The target was the putative protein Wsv483.

Target sequence: MAITYDEVWISTMREINICKDYIRNYEKKILSLEKELGIKASQLNEDMLKDKKIRKLYETKLALEREQERLKGLEELLK

Starting antibody Fv, numbered sequentially along each chain: VH: QVQLLESGGGLVQPGRSLRLSCAASGFILSSNDMHWVRQPPGKGLEWVSGSLGNGRFTVYADSVKGRFTISRDSAKNSLHLQMNSLRVEDTALYYCAKVHSASSGSVAIDFYFAIWGQGTMVTVSS VL: AIRMTQSPSSLSASVGDRVTITCRASQSIYSFLNWYQQKPGKAPNLLIYADDLLLSGVPSRFSGSGSGTDFTLTISSLQPEDFATYYCQQSFDPPATFGGGTKVEIK

Co-folded model of the target and the binder:
């Protein structure tokens, strides 16, 4: 089956949009957890990860960073 | 102040051609994703075509693909739509639209139409 | 193409009423749903993008909600300048498609 340039472009753009949606949801979850905990994800250190809720904030921050890297890679494909 | 002004509409017979222009002021057109959206009289909105990624990608609605060509003129800071093989169903008010520039999450392609011109009317009739 | 079904096609309301307009996509568009306002003889105005993000300068009485396939525009207390036609539009997958519109009229 032949795949046209338009089809490849559309498929990549769709992946970008899905990735952006994940990023948006992680950002919302981070803001919610920061409000509940009274801390910023940027202020986390290793000693704070003993708390289960703070660990969830940290894990969500890591998920966000992974999606941001995936987005960057997808955008490079359109360059 | 950001402004878009469409021109080039008119009354034409089916099968003929028209070229629409959209003059941009208050921003550099070549640095923005730009689109054509149309509205048939008394009906809703229909996206027609987009010039994306600083002009590196063009996309078209299926109903116009192969007949319409979107292009830019950087020297005139203008967007154009060459419409060939016009049909009665192409009758509509044609808008030029600029996307909303989100400040975060770097995007190459946007379909959020924040700035619109006043439109130029195209009537295709025998 | 993703079909956008908007309802109702028209409604009558009084100043101060809470108004809701719904939009359904034929497949998931995640949160990539935008809302526009259009008054007669004027171009559409973007109100809300990405489901629930208000464009700067849009009154806070406008709000968006939903995700996936079902979305709602809410006007919490209708004002005289809000009588217009409203369109939803998906920005997830080309071609960018609009709903059929909802005309909000004075009762």
């Amino acid at each position: 089956m032949a795949i046209t340039y338009d089809e490849v472009w559309i498929s990549t753009m769709r992946e970008i949009n899905i990735c952006k949606d994940y990023i948006r949801n992680y950002e919302k979850k981070i803001l919610s957890l920061e409000k509940e905990l009274g801390i910023k994800a940027s202020q986390l250190n290793e000693d704070m990860l003993k708390d289960k809720k703070i660990r969830k904030l940290y894990e969500t921050k890591l998920a966000l960073e992974r999606e941001q890297e995936r987005l960057k890679g997808l955008e490079e494909l359109l360059k | 102040q950001v402004q878009l002004l469409e021109s080039g509409g008119g009354l034409v017979q089916p099968g003929r051609s028209l070229r629409l222009s959209c003059a941009a002021s208050g921003f550099i057109l070549s640095s923005n994703d730009m689109h054509w959206v149309r509205q048939p009289p008394g009906k809703g909105l229909e996206w027609v075509s987009g010039s994306l990624g600083n002009g590196r990608f063009t996309v078209y609605a299926d109903s116009v693909k192969g007949r319409f060509t979107i292009s830019r003129d950087s020297a005139k800071n203008s967007l154009h739509l060459q419409m060939n093989s016009l049909r009665v169903e192409d009758t509509a008010l044609y808008y030029c639209a600029k996307v909303h520039s989100a400040s975060s999450g770097s995007v190459a392609i946007d379909f959020y139409f924040a700035i619109w011109g006043q439109g130029t009317m195209v009537t295709v009739s025998s | 193409a993703i079909r956008m079904t908007q309802s109702p096609s028209s409604l009558s309301a009084s100043v101060g009423d809470r108004v809701t307009i719904t939009c359904r996509a034929s497949q998931s568009i995640y949160s990539f749903l935008n809302w526009y306002q259009q008054k007669p003889g004027k171009a559409p105005n973007l109100l809300i993008y990405a489901d629930d993000l208000l464009l700067s300068g849009v009154p806070s009485r406008f709000s968006g909600s939903g995700s996936g396939t079902d979305f709602t525009l809410t006007i919490s207390s209708l004002q005289p300048e809000d009588f217009a036609t409203y369109y939803c539009q998906q920005s997830f997958d080309p071609p960018a498609t609009f709903g059929g519109g909802t005309k909000v009229e004075i009762k």

All structures and binding effects here were computed, and none was measured experimentally.

Following light-chain D52L/F92Y, the target was predicted to be bound less well than by the starting design, which remained the incumbent. Asp52 had formed salt bridges with target Arg24 and Lys28, while Phe92 had rested against target Arg14, Asn17 and Ile18. Leucine cannot form those bridges, a plausible cost, but the mutant's placement was too uncertain to show new contacts.

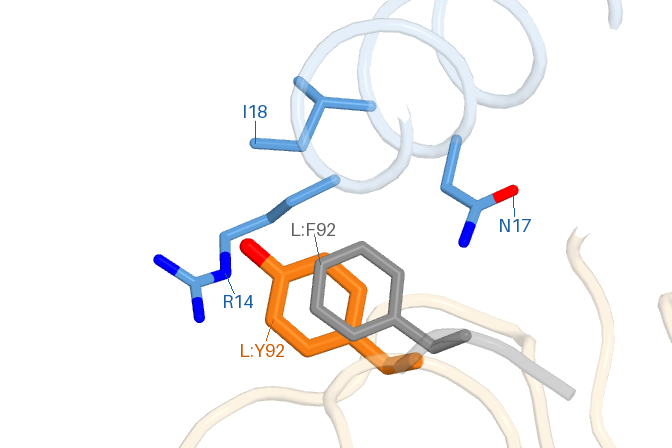
Light-chain F92Y beside target Arg14, Asn17 and Ile18, with the old side chain gray, the new one orange and target residues blue. Here and below, any dashes link polar atoms that lie close in one sampled model; only those that persist from model to model count as bonds in the text.

With heavy-chain S106G/A108K, predicted binding rose sharply, and this mutant became the incumbent. In CDR-H3, position 106 still only grazed the target, but Lys108 made a backbone hydrogen bond to target Lys20, where alanine had lacked steady contact. The pose shifted: heavy-chain Val107 gained target Ile23 and Leu71, while heavy-chain Ile109 left target Trp9 and Met13. The benefit may have come from reseating the loop.

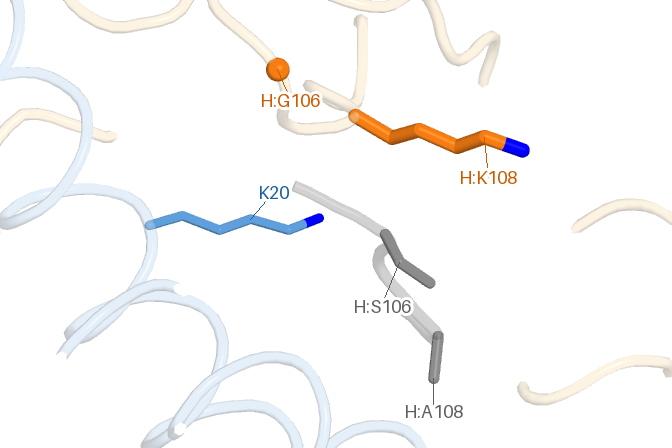
Heavy-chain S106G/A108K near target Lys20, with the old binder overlaid on the new pose.

Introducing heavy-chain R56G/K108P gave much looser modelled binding than the incumbent's, and no reliable pose. Arg56 had hydrogen-bonded to target Tyr5 and the backbone of target Leu78, using a side chain that glycine lacks. Proline restricts the backbone and may have disrupted the bond from position 108 to target Lys20.

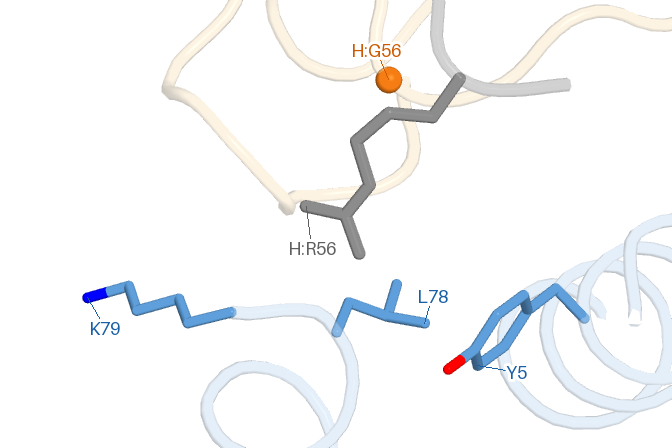
Heavy-chain R56G beside target Tyr5, Leu78 and Lys79.

Modelling suggested that heavy-chain N32H/F57L enhanced recognition, and both replacements were kept. In CDR-H2, Phe57 had touched target Tyr5, Asp6 and Trp9; the smaller leucine exchanged Tyr5 for Ile10. Position 32 made no steady contact before or after, and heavy-chain Val107 lost target Leu71. Leucine may have fitted this largely hydrophobic patch better, although its effect was not isolated.

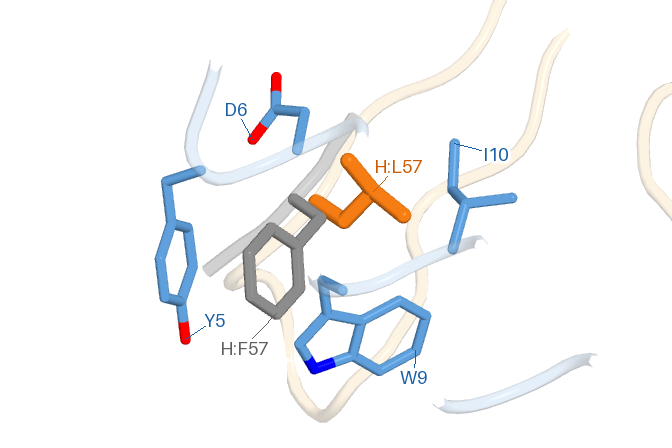
Heavy-chain F57L among target Tyr5, Asp6, Trp9 and Ile10.

The heavy-chain G105Y/light-chain D93E mutant gained predicted affinity and took over as incumbent. Gly105 had only brushed the target, whereas tyrosine lay against target Arg24, Glu27, Lys28 and Leu31, whose long side chains offer carbon surface to a ring. Glu93 preserved the salt bridge to target Arg14, and heavy-chain Leu52 and light-chain Pro94 both picked up target Met13. The added packing probably helped.

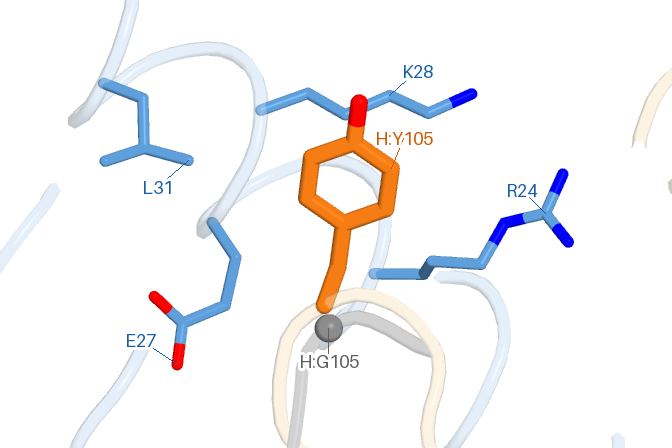
Heavy-chain G105Y beside target Arg24, Glu27, Lys28 and Leu31.

After heavy-chain L57D/light-chain F92K, the target was expected to be bound far more weakly than by the incumbent. Leu57 had contacted target Asp6 and Trp9, and Phe92 had covered target Arg14, Asn17 and Ile18. No dependable structure emerged, but each replacement risked repulsion: aspartate near Asp6, lysine near Arg14.

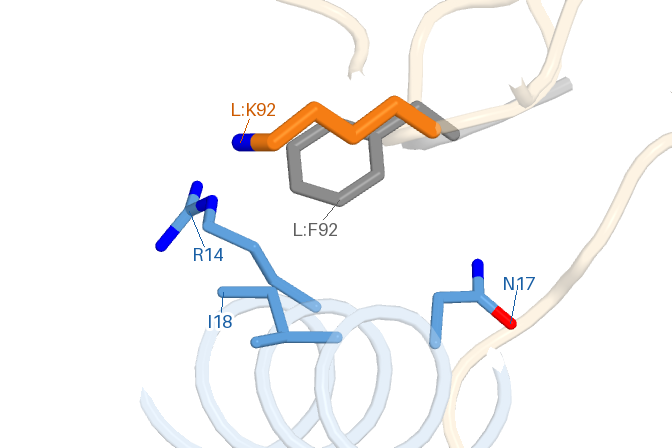
Light-chain F92K overlaid on the earlier pose, with target Arg14, Asn17 and Ile18.

Computed binding fell steeply with heavy-chain S104T/light-chain F92D, and the mutant could not be placed with confidence. Ser104 had merely skimmed target Arg24, making the loss of the Phe92 ring the likelier cause. Aspartate could in principle pair with target Arg14, but offers little surface to target Ile18.

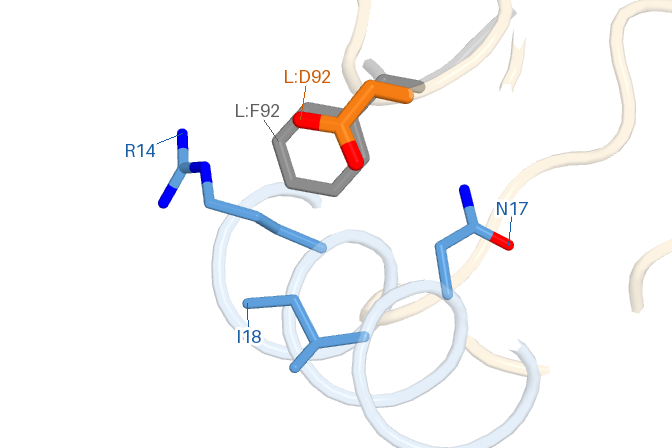
Light-chain F92D superimposed on the earlier pose, near target Arg14, Asn17 and Ile18.

Bringing in heavy-chain V107M/light-chain F92Q greatly loosened predicted binding. Val107 had nestled against target Lys20 and Ile23, and the new contacts were uncertain. The longer methionine may have fitted poorly, or polar glutamine may have failed to replace the ring's packing around target Ile18.

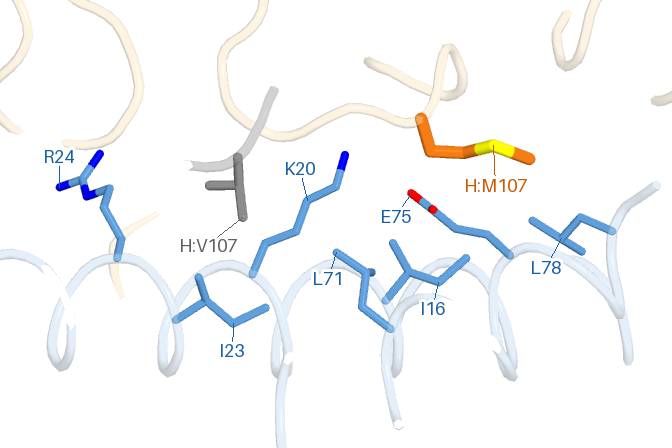
Heavy-chain V107M overlaid on the earlier pose, with target residues including Lys20, Ile23 and Arg24.

The model suggested that heavy-chain V107Q/light-chain A50R left recognition about the same, so the incumbent stayed. Position 107 traded target Lys20 and Ile23 for Glu75. Ala50's backbone hydrogen bond to target Arg24 gave way to a close approach of positive charges, and heavy-chain Tyr105 lost much of its packing. New contacts may have compensated: heavy-chain Ile109 with target Trp9 and Met13, and light-chain Ser31 with target Arg24.

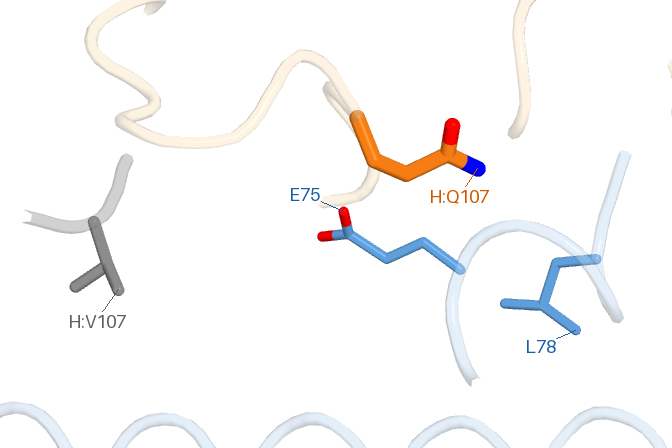
Heavy-chain V107Q near target Glu75 and Leu78, with the old binder overlaid on the new pose.

The heavy-chain L52W/light-chain D51A mutant gained modelled affinity and became the incumbent. Trp52 leaned on target Met13, as leucine had, and heavy-chain Leu57 regained target Ile10. Position 51 had no steady contact in either form. A broad aromatic ring may suit methionine well, though removing the aspartate could also have helped indirectly.

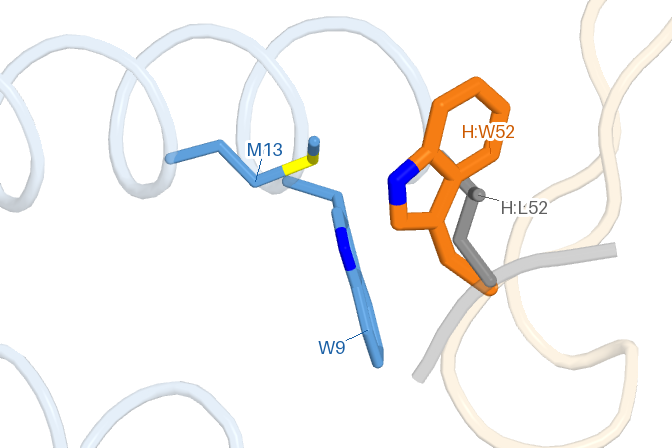
Heavy-chain L52W beside target Trp9 and Met13.

Following heavy-chain Y105S/light-chain F92N, the target was predicted to be held far less well, with no trustworthy pose. Tyr105 had spanned the target helix from Arg24 to Leu31, and Phe92 the stretch from Arg14 to Ile18. Small polar side chains presumably could not cover the same surfaces.

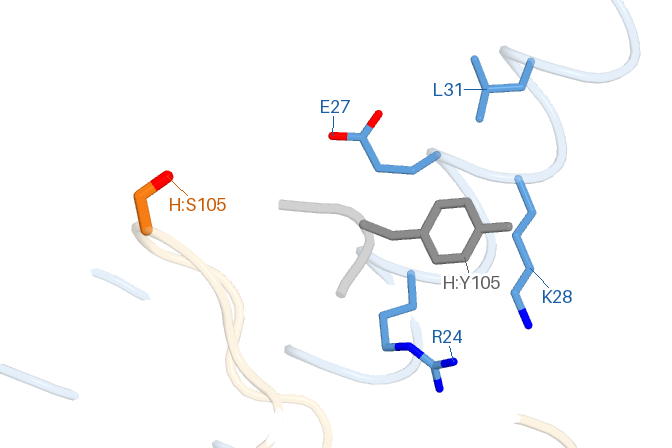
Heavy-chain Y105S overlaid on the earlier pose, with target Arg24, Glu27, Lys28 and Leu31.

With heavy-chain Y105R/light-chain A50E, computed binding went down. Arg105 gave up the tyrosine's patch, perhaps repelled by target Arg24 and Lys28, and only grazed target Lys20 and Glu75. Glu50 made a backbone hydrogen bond to target Arg24, which alanine had scarcely reached, but heavy-chain Ser104 lost its bond there and heavy-chain Val107 left target Lys20 and Ile23. New heavy-chain contacts with target Trp9, Met13 and Lys79 apparently did not compensate.

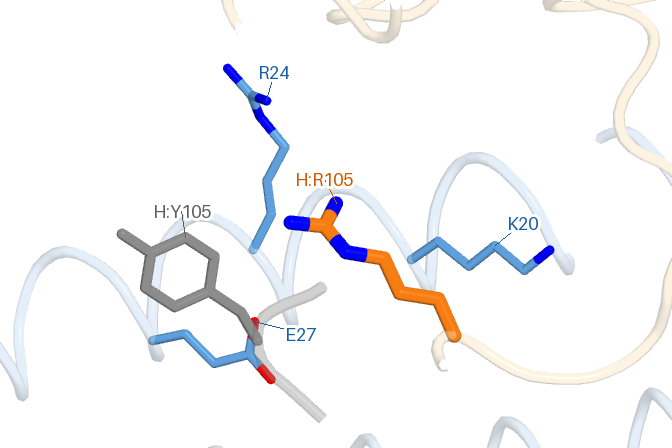
Heavy-chain Y105R near target Lys20, Arg24 and Glu27, with the old binder superimposed on the new pose.

Introducing heavy-chain I109E/light-chain Y30L produced far looser predicted binding. Ile109 had lain against target Lys20 and Arg24, yet glutamate found no steady contact despite its complementary charge. Leu30 retained the tyrosine's partners, target Ile18 and Asp21. Light-chain Ala50 and Asp52 gained bonds to target Arg24, but heavy-chain Ser104 lost its own, and heavy-chain Tyr105 lost target Glu27 and Lys28, suggesting a loosened CDR-H3.

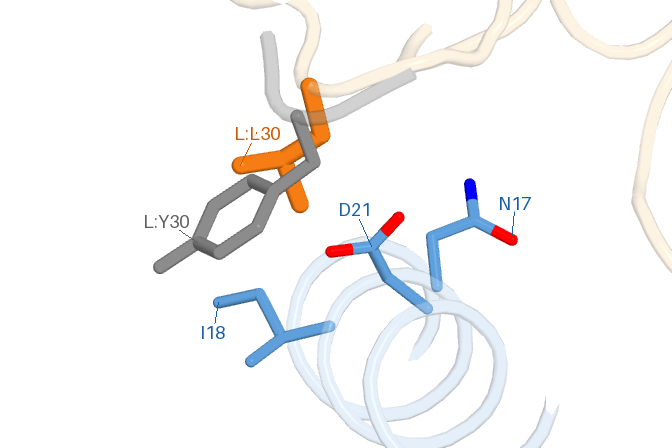
Light-chain Y30L beside target Asn17, Ile18 and Asp21.

Modelling indicated that heavy-chain L57E/light-chain S31G severely hindered recognition. Glu57 kept target Trp9 but lost Ile10 and Asp6, the latter possibly through repulsion. Ser31 had hydrogen-bonded to target Asp21 and Arg24, whereas glycine managed only a backbone bond to Asp21. The pose shifted, and heavy-chain Arg56, Val107 and Ile109 each lost some packing.

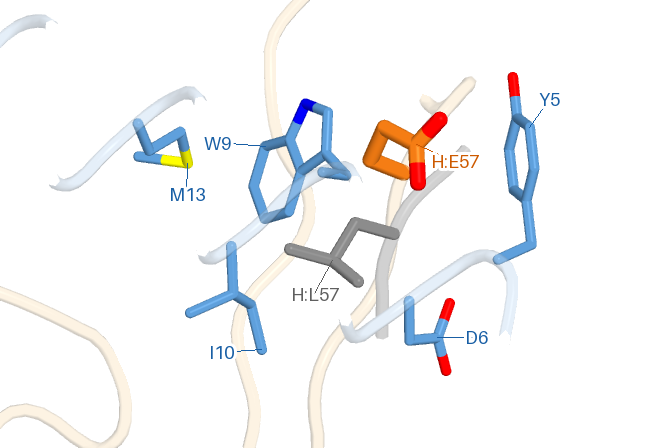
Heavy-chain L57E among target Tyr5, Asp6, Trp9, Ile10 and Met13.

The heavy-chain I109Q/light-chain Y30N mutant lost a great deal of predicted affinity against the incumbent. Packing faded at both positions: Gln109 only brushed target Arg24, and Asn30 hardly reached target Ile18 and Asp21. Target Arg24 again gained light-chain Ala50 and Asp52 as partners, while losing heavy-chain Ser104 and Val107. Polar amides seemed poor substitutes for the more hydrophobic originals.

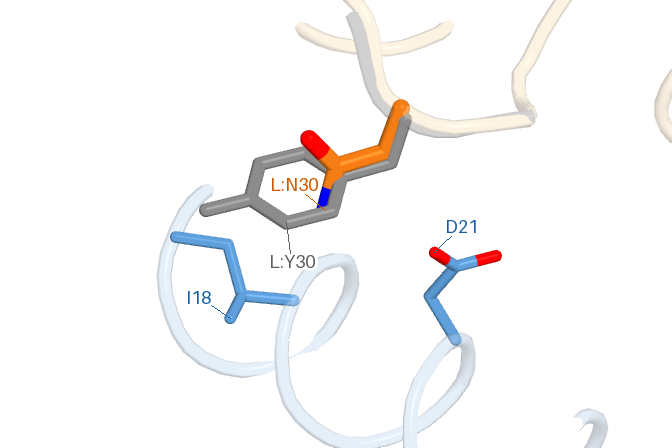
Light-chain Y30N beside target Ile18 and Asp21.

The best design overall carried heavy-chain N32H/L52W/F57L/G105Y/S106G/A108K and light-chain D51A/D93E. Its interface was modelled with confidence, and its predicted binding was far better than at the start.

Final sequence: VH: QVQLLESGGGLVQPGRSLRLSCAASGFILSSHDMHWVRQPPGKGLEWVSGSWGNGRLTVYADSVKGRFTISRDSAKNSLHLQMNSLRVEDTALYYCAKVHSASSYGVKIDFYFAIWGQGTMVTVSS VL: AIRMTQSPSSLSASVGDRVTITCRASQSIYSFLNWYQQKPGKAPNLLIYAADLLLSGVPSRFSGSGSGTDFTLTISSLQPEDFATYYCQQSFEPPATFGGGTKVEIK

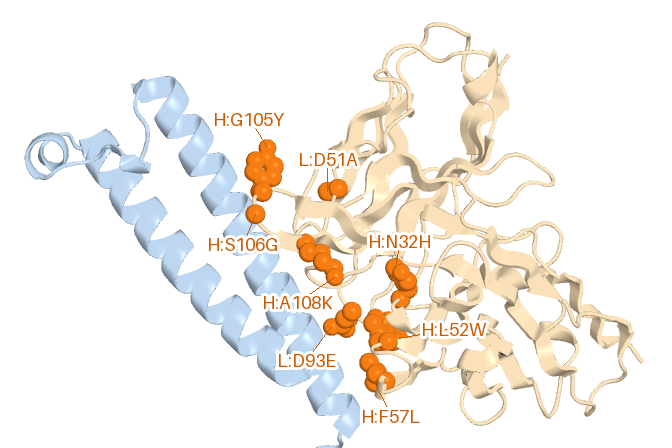
The whole final complex, with the target pale blue, the binder pale orange and side chains that differ from the start as orange spheres.

Against this target, the predictions favored hydrophobic and aromatic packing along the helices, even beside charged residues. Because replacements came in pairs, individual preferences remain inferences. On the heavy chain, the favored arrangement put tryptophan at 52 against target Met13, leucine at 57 against target Trp9 and Ile10, and tyrosine at 105 along the target's Arg24 to Leu31 stretch. Branched nonpolar side chains at 107 and 109 covered target Lys20 and Arg24. On the light chain, it put a sizeable hydrophobic side chain at 30 and phenylalanine at 92, both against target Ile18.

Polar contacts completed the interface. Heavy-chain Arg56, Ser104 and the Lys108 backbone bonded to target Leu78, Arg24 and Lys20, respectively. Light-chain Ser31 bonded to target Asp21 and Arg24, and an acidic residue at light-chain 93 paired with target Arg14.

The predictions argued against acids at heavy-chain 57, polar replacements at heavy-chain 109, and giving up heavy-chain Tyr105. Every mutant that replaced light-chain Phe92 fared worse, even with tyrosine, and mutants that traded packing for a seemingly complementary charge were also disfavored.